# Designing a minibinder against the spore protease YyaC

How does a small protein grip a surface where positively charged arginines and lysines lie among hydrophobic side chains and exposed strand backbone? It has to accommodate the charges, cover the nonpolar groups and supply hydrogen-bond partners at once. That is the problem posed by this site on the spore protease YyaC from Paenibacillus.

The target's sequence is: MGYKKQKEARTLAIREQESRKRKKRDASGLIFFFREIASQHPPEQITFLCIGTDRSTGDALGPLTGSQLLEQGFPHVSGTMPSPCDADNLEARIAEIPAGQIVIAVDACLGPPASLGYFLTADEPLRPAQSVGLNLPAVGHYSLAAIVDVYGPRPYRTLQSTPLHRVMVMAKQIALAAAAGFGMETGKAFQD

The starting design, a minibinder of 94 residues, is: VDVTVEVDPDDPDYRFAMLEAPDDDGDLWTLVVQYDPDDGRYSLEVHDGDGDLRDFYVEDLDDDDGDADEVFELVLELAEELLLELIEEAEEER

The predicted pose of the binder on its target:
Amino acid sequence: MGYKKQKEARTLAIREQESRKRKKRDASGLIFFFREIASQHPPEQITFLCIGTDRSTGDALGPLTGSQLLEQGFPHVSGTMPSPCDADNLEARIAEIPAGQIVIAVDACLGPPASLGYFLTADEPLRPAQSVGLNLPAVGHYSLAAIVDVYGPRPYRTLQSTPLHRVMVMAKQIALAAAAGFGMETGKAFQD
Amino acid sequence: VDVTVEVDPDDPDYRFAMLEAPDDDGDLWTLVVQYDPDDGRYSLEVHDGDGDLRDFYVEDLDDDDGDADEVFELVLELAEELLLELIEEAEEER
Repeated sequence: MGYKKQKEARTLAIREQESRKRKKRDASGLIFFFREIASQHPPEQITFLCIGTDRSTGDALGPLTGSQLLEQGFPHVSGTMPSPCDADNLEARIAEIPAGQIVIAVDACLGPPASLGYFLTADEPLRPAQSVGLNLPAVGHYSLAAIVDVYGPRPYRTLQSTPLHRVMVMAKQIALAAAAGFGMETGKAFQD
Repeated sequence: VDVTVEVDPDDPDYRFAMLEAPDDDGDLWTLVVQYDPDDGRYSLEVHDGDGDLRDFYVEDLDDDDGDADEVFELVLELAEELLLELIEEAEEER
């Protein structure tokens, strides 16, 4: 008798999270994303906050990208393979960013099969480690999430076994796109 | 609408579903439903025909602790309605 009333008494509402509207891009689109940022800010004003850990193949996207950004000559990068920016130290790493820096947060995420290997960008803060179900504070002025694997019932478990080669390719794509967008070239020294 | 439901046998309280439907151009739209029991709320991610993402969440307006399976079924019904409504809106804007 009461079972039908309980089901019918349930009222659910759908709300949109307006601040999380994100655009899918391929590697060429990342160059455009970085070029737009570079039009307003020199690379010295940019801090890349590359979130992840070397203890998970999927979450290694952040620190792999951070290490390659340093190789491209970016002066302010937090989160690299020798020194990952993970959930244990994220708040301290954010607090170390000098006032006035423009933060670009970089993280891995999951997506539907058709979006595997693409990137999601936004001019909005990124909630770090969201793909693994952690609830950390939003960070960044800009965000970039690499879709390193396909959605499943436990994103944390999926990211632990994500193929490392794909993660390495995508990290390289981000670092090269950033270098192209900001004009970071090895030839700078010989041309001045 | 093509609906896929998966359960991780190691964490059966976690809920996951993926809804897929094409628009009039044949581009696939995807809505991902997730429930993390630590977060306590359903999240809905809509990937439109271009792959751009809009995020939604489900708010339970009742104070009843009802059956988790019944809530999940209701969320799936609402998710399908949302997906189809968003596709129709996008097609009307063309």

All structures and binding outcomes here are computed predictions, and none comes from an experiment. Each round makes substitutions in the running best, initially the starting design, and is compared with it. Residues belong to the binder unless identified as the target's.

## The pairing strand and the contacts around target Y151

What happens with Y57→I, in the binder's fifth strand?

It is expected to hurt binding greatly. Y57 pairs its backbone with target R15 and lies against target R15 and Q17, whereas the variant cannot be placed reliably on the target. Isoleucine generally suits strands, so the likelier problem is losing a broad ring that can rest along these long side chains.

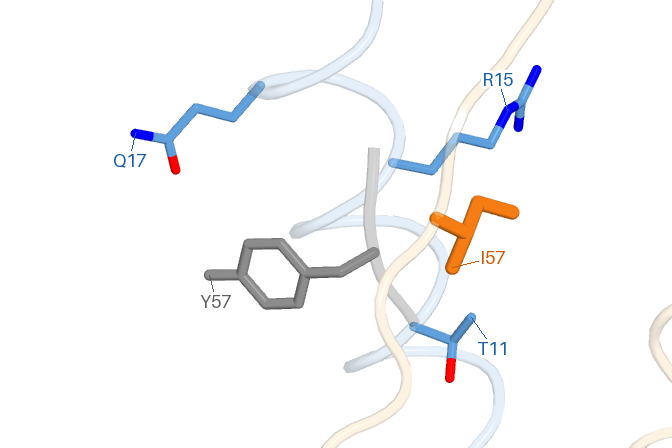
Y57→I near target T11, R15 and Q17, with the old side chain in gray, the new one in orange and target residues in blue. Throughout, dashed lines are the polar contacts of just the one model drawn; the text follows the consensus of the predictions, so the two can differ.

How does Y14→L fare in the loop before the second strand?

A large loss of binding is predicted. Y14 rests on target P155, and with leucine no dependable complex emerges. Leucine may fit this loop poorly, though the original contact alone does not explain so steep a fall.

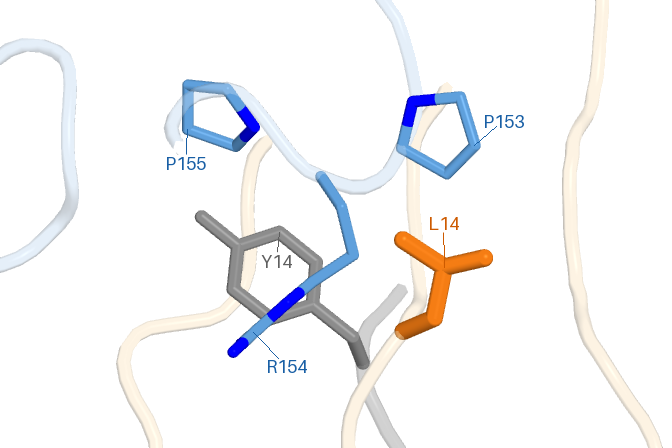
Y14→L near target P153, R154 and P155, with the variant laid onto the earlier design's pose.

What do G51→N and V58→S in the fifth strand do alongside L78→I in the helix?

They are expected to make little difference, and the running best stays. N51 gains hydrogen bonds to target K24, while S58 gives up valine's packing against target L12 and E59 loses its salt bridge to target R15. I78 covers target L12 and I14 as leucine does. Gains and losses may cancel.

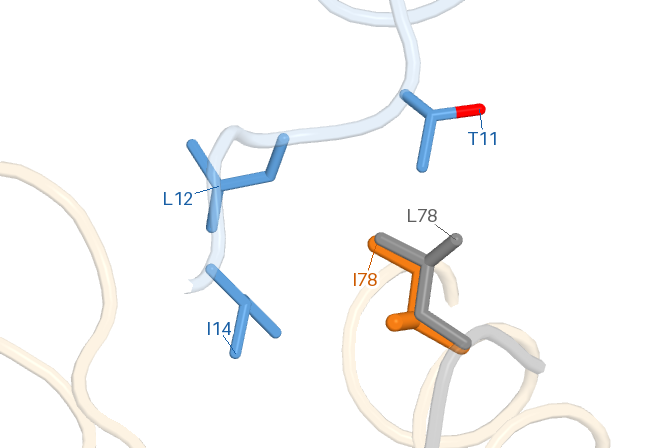
L78→I beside target T11, L12 and I14.

What follows from V7→I in a loop, V32→F in the third strand and D52→E in the fifth?

The combination is expected to hurt. F32 reaches beyond target Y151 to target G111 and P112, and position 7 has no lasting contact either way. E52 loses aspartate's packing against target K23 and its hydrogen bond to the backbone of target K24. Glutamate may be too long here, but no substitution is isolated.

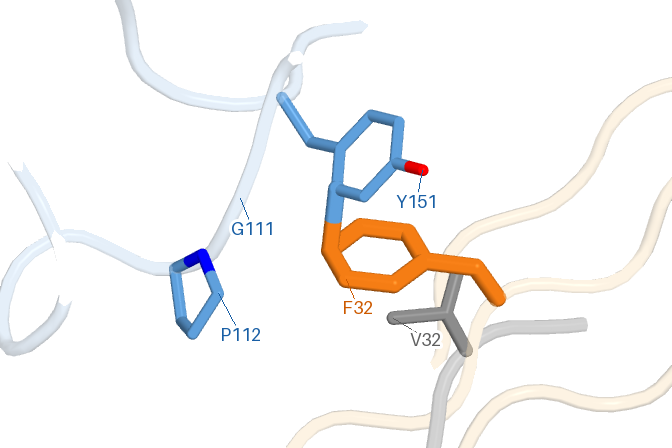
V32→F beside target G111, P112 and Y151.

Does E59→Y, in the fifth strand, change anything?

Predicted binding is about the same, and the substitution is not kept. E59 pairs with the backbone of target A13 and forms a salt bridge with target R15; Y59 instead touches target I14 in a shifted pose. Q34 gains a hydrogen bond to the backbone of target G152, while R54 loses its salt bridge to target E16. The new arrangement appears to be an even trade.

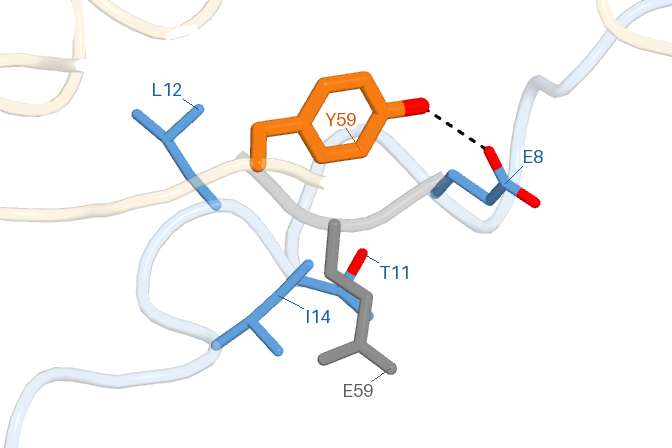
E59→Y near target E8, T11, L12 and I14, with the old binder laid onto the new pose.

What about Y14→I in the loop?

This is expected to hurt. I14 lies against target R154 rather than P155, and the binder shifts. New backbone hydrogen bonds reach target K24 and S115, but L44 leaves target I14 and L53 no longer pairs with target R22. The cost may therefore arise well beyond the loop.

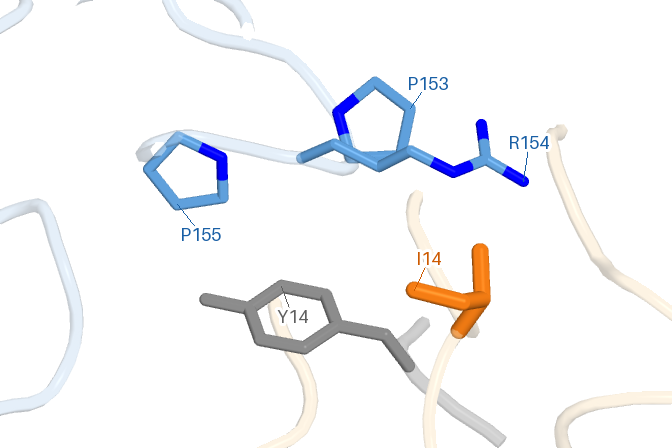
Y14→I beside target P153, R154 and P155.

Does side-chain length matter in E6→D, on the first strand?

The substitution is expected neither to help nor to hurt, so E6 stays. Either acid rests against target P153, suggesting that this contact tolerates a shorter reach. Elsewhere, E85 gains a hydrogen bond to target Y3, while F16 loses target P153 and D55 its salt bridge to target R20.

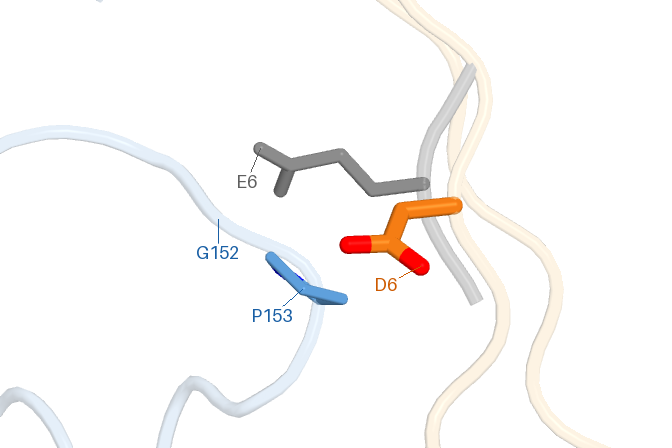
E6→D beside target G152 and P153.

## The target's basic residues and hydrophobic patch

How do the loop substitutions Y14→F and D50→Y combine with D55→N in the fifth strand?

Together they are expected to hurt. N55 keeps the backbone pairing with target Q17, but a neutral amide cannot retain aspartate's salt bridges to target R20 and R22. L53 also loses its hold on target R22. F14 touches target P153 instead of P155, and Y50 finds no stable partner. The missing charge at 55 is a plausible cause, though it is not tested alone.

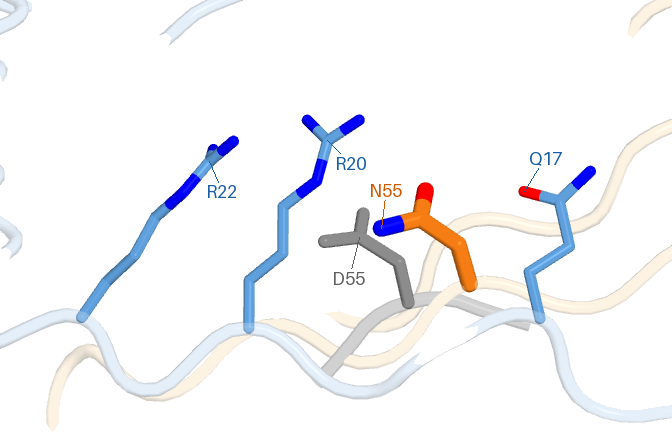
D55→N beside target Q17, R20 and R22.

What does L78→D do in the helix?

It is expected to hurt severely. L78 covers target L12 and I14, and the aspartate variant has no trustworthy bound arrangement. Burying a charge against nonpolar side chains is costly, and aspartate is also a poor helix former. Since isoleucine is tolerated in an earlier combination, hydrophobic character probably matters more than exact shape.

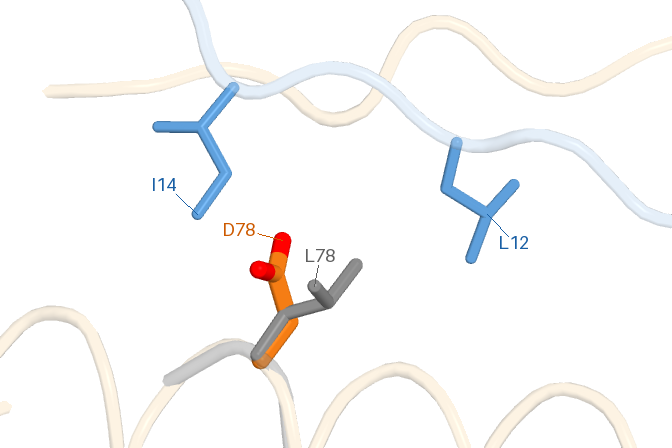
L78→D near target L12 and I14, with the variant laid onto the earlier design's pose.

What comes of G51→D, D55→Y and F56→Y, all in the fifth strand?

Weaker binding is predicted. D51 adds backbone pairing and a salt bridge with target K24, and Y56 keeps phenylalanine's contacts with target I14, R15 and E16. Y55 trades aspartate's salt bridges for a hydrogen bond to target R22, while L53 loses that arginine and R54 its salt bridge to target E16. This again suggests a preference for an acid at 55, without proving it.

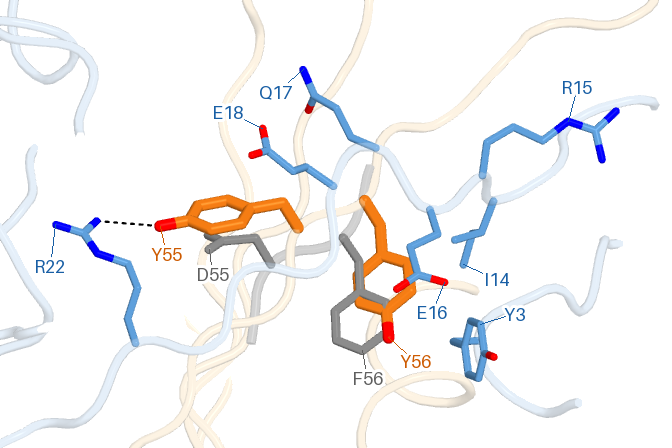
D55→Y and F56→Y among target residues including I14, R15, E16, Q17 and R22.

## The loops facing target T11 and R154

What is the effect of D62→N, in the loop after the fifth strand?

It is expected to help greatly, and this variant becomes the running best. D62 touches target T11 and hydrogen-bonds to its backbone. N62 keeps those contacts, adds hydrogen bonds to the target's A9 backbone and T11 side chain, and rests against target R10. Asparagine can donate hydrogen bonds, unlike charged aspartate, which probably suits the oxygen atoms along this stretch. The gain comes despite D55 losing its salt bridge to target R20.

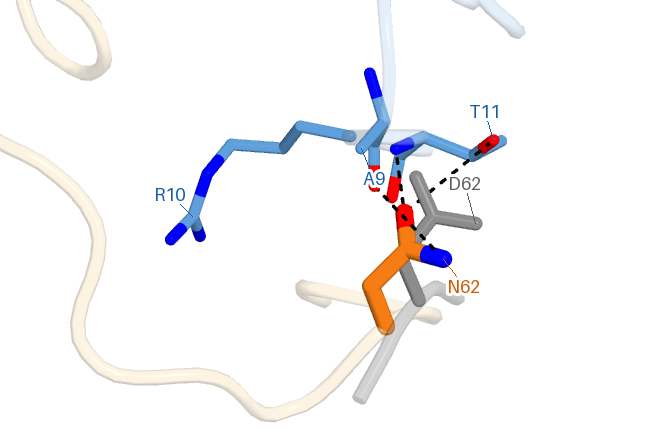
D62→N beside target A9, R10 and T11.

With N62 in place, what do the loop substitutions V7→T and Y14→R do with L53→V in the fifth strand?

No appreciable change in binding is expected, and none is carried forward. V53 preserves leucine's backbone pairing with target R22 and its packing against target R22 and L120. T7 only grazes target P153. R14 gives up target P153 and P155, which Y14 touches in the running best, but new salt bridges from D10 to target R154 and from E45 to target R22 may compensate.

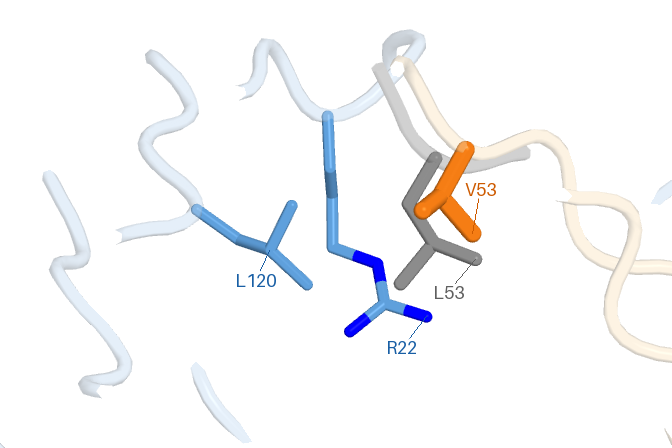
L53→V beside target R22 and L120.

How does the design respond to L61→F, next to N62?

The substitution is expected to hurt. L61 pairs with the backbone of target T11 and nestles against target T11 and A13, whereas F61 merely brushes target L12. The neighboring salt bridge from D60 to target R10 also disappears. The ring may be too bulky to let this loop lie close.

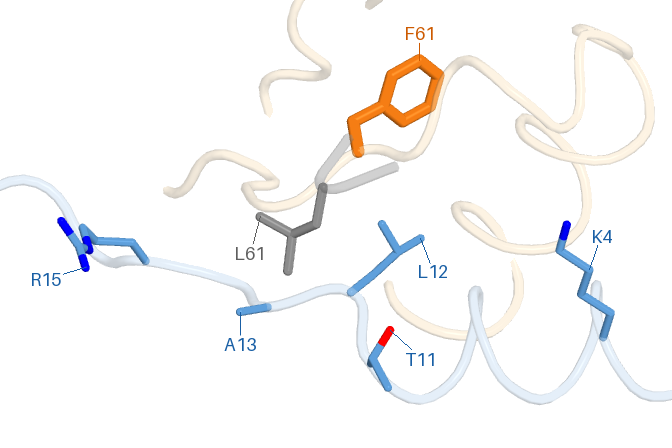
L61→F near target K4, T11, L12, A13 and R15.

What happens when D8→E and Y14→T in the loop accompany D52→L in the fifth strand?

The set is expected to hurt. The salt bridge at position 8 moves from target R157 to R154, and T14 keeps target P153 but not P155. L52 still touches target K23 but loses target K21 and the hydrogen bond to target K24's backbone. H47 also parts from target Y151. Aspartate may suit position 52 best, although the blame cannot be divided.

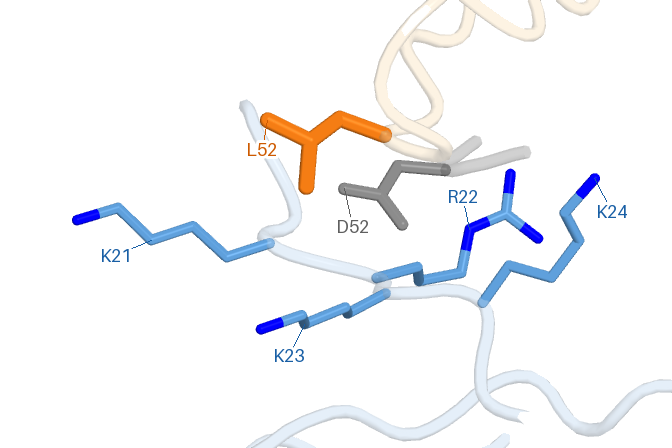
D52→L beside target K21, R22, K23 and K24.

And D11→G and Y14→L in the loop, with V75→L in the helix?

These are expected to hurt a great deal. G11 loses the salt bridge to target R154, L14 leaves target P153 and P155, and L75 makes no lasting contact. The pose shifts, and H47 loses target Y151. Y14→L is already damaging alone in the starting design, making it a likely contributor.

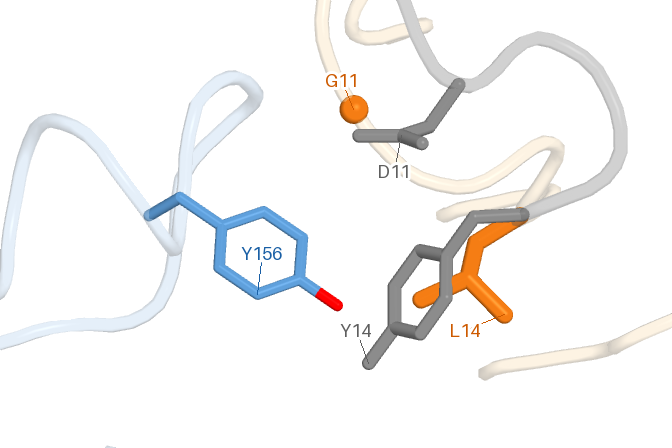
Y14→L and D11→G near target Y156, with the old binder laid onto the new pose.

## The helix and its neighbors

What does A79→P do within the helix?

Predicted binding falls sharply. A79 only skims target I14, yet the variant cannot be positioned with confidence. Proline lacks the backbone NH that a helix uses for hydrogen bonding, so it probably distorts the segment presenting L78 and L82 to the target.

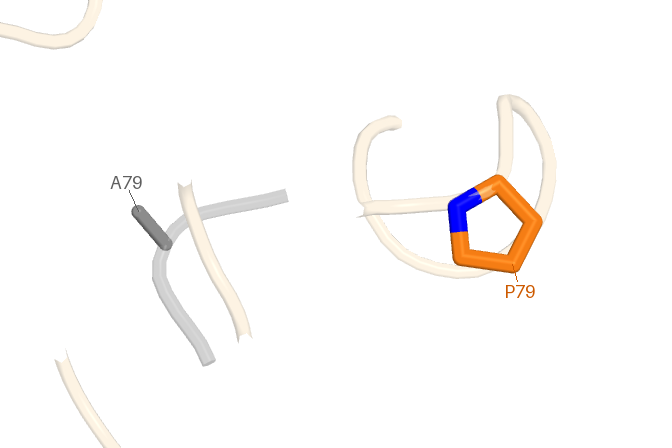
A79→P, with the variant laid onto the earlier design's pose and no target residue close enough to draw.

How do P9→R and D65→P in the loops fare with E73→A in the helix?

They are expected to help, and all three enter the running best. Positions 9 and 73 have no persistent target contact before or after, and position 65 still only grazes target R10. D11 gains a salt bridge to target R157, while Y14 leaves the target prolines and N62 loses its bond to target T11's side chain. These contacts do not clearly explain the gain. Proline might steady its loop, but no single substitution can be credited.

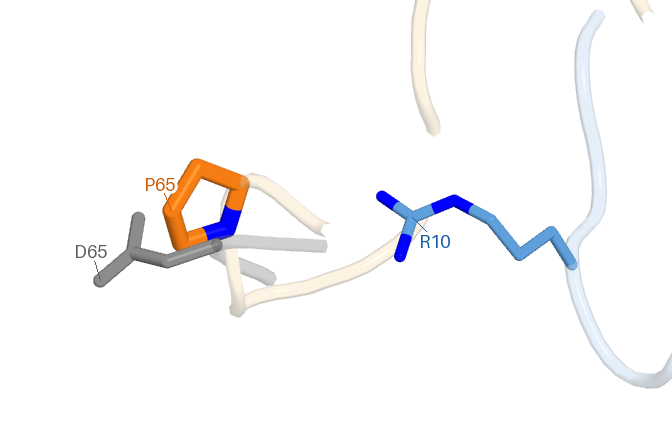
D65→P near target R10.

What results from Y57→M and D60→N in the fifth strand, with E81→A in the helix?

They are expected to hurt badly and are not kept. M57 retains backbone pairing with target R15 but loses tyrosine's packing against target R15 and Q17. N60 still touches target L12 but forfeits the salt bridge to target R10, and A81 loses only a glancing contact with target K5. Taken with Y57→I, this suggests that the ring matters, though the lost charge may contribute.

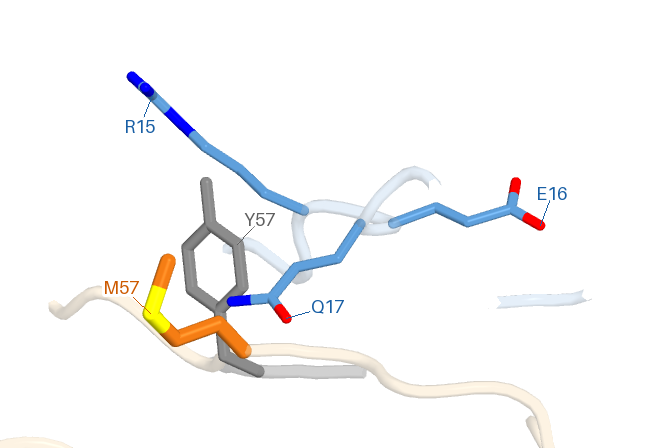
Y57→M beside target R15, E16 and Q17.

## The interface as a whole

The best design overall carries P9→R, D62→N, D65→P and E73→A. It is predicted to bind far better than the start, with a confidently modelled interface.

Its sequence is: VDVTVEVDRDDPDYRFAMLEAPDDDGDLWTLVVQYDPDDGRYSLEVHDGDGDLRDFYVEDLNDDPGDADEVFALVLELAEELLLELIEEAEEER

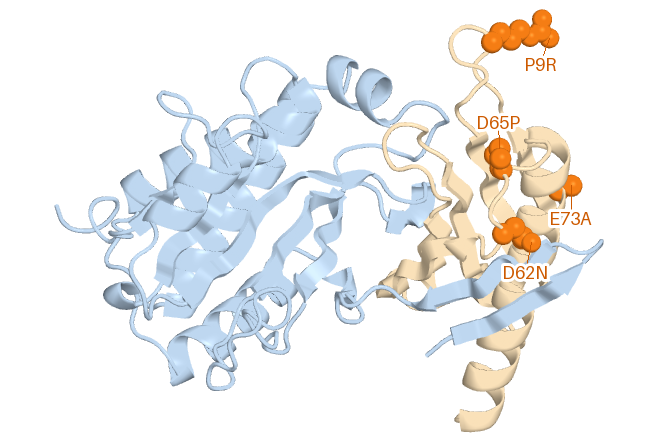
The whole final complex, with the target in pale blue, the binder in pale orange and side chains that differ from the start as orange spheres.

What does this target want from a binder?

The predictions favor an extended edge whose backbone pairs with target R22, Q17, R15, A13 and T11, through binder positions 53, 55, 57, 59 and 61. Along it they prefer tyrosine at 57, leucine over phenylalanine at 61, and a hydrogen-bond-donating asparagine at 62, the clearest single gain. Hydrophobic L44, F56, L74, L78 and L82 cover the patch formed by target L12 and I14, while F16, V32, E45 and H47 surround target Y151.

Acids at 11, 55 and 60 meet target arginines, and aspartate at 52 reaches the backbone of target K24. These seem worth keeping, although the evidence comes from combined substitutions. The predictions argue against a charge at 78, proline within the helix at 79, and leucine or isoleucine at 14. Even on this basic surface, they favor choosing each polar group for its immediate partner over placing acids everywhere.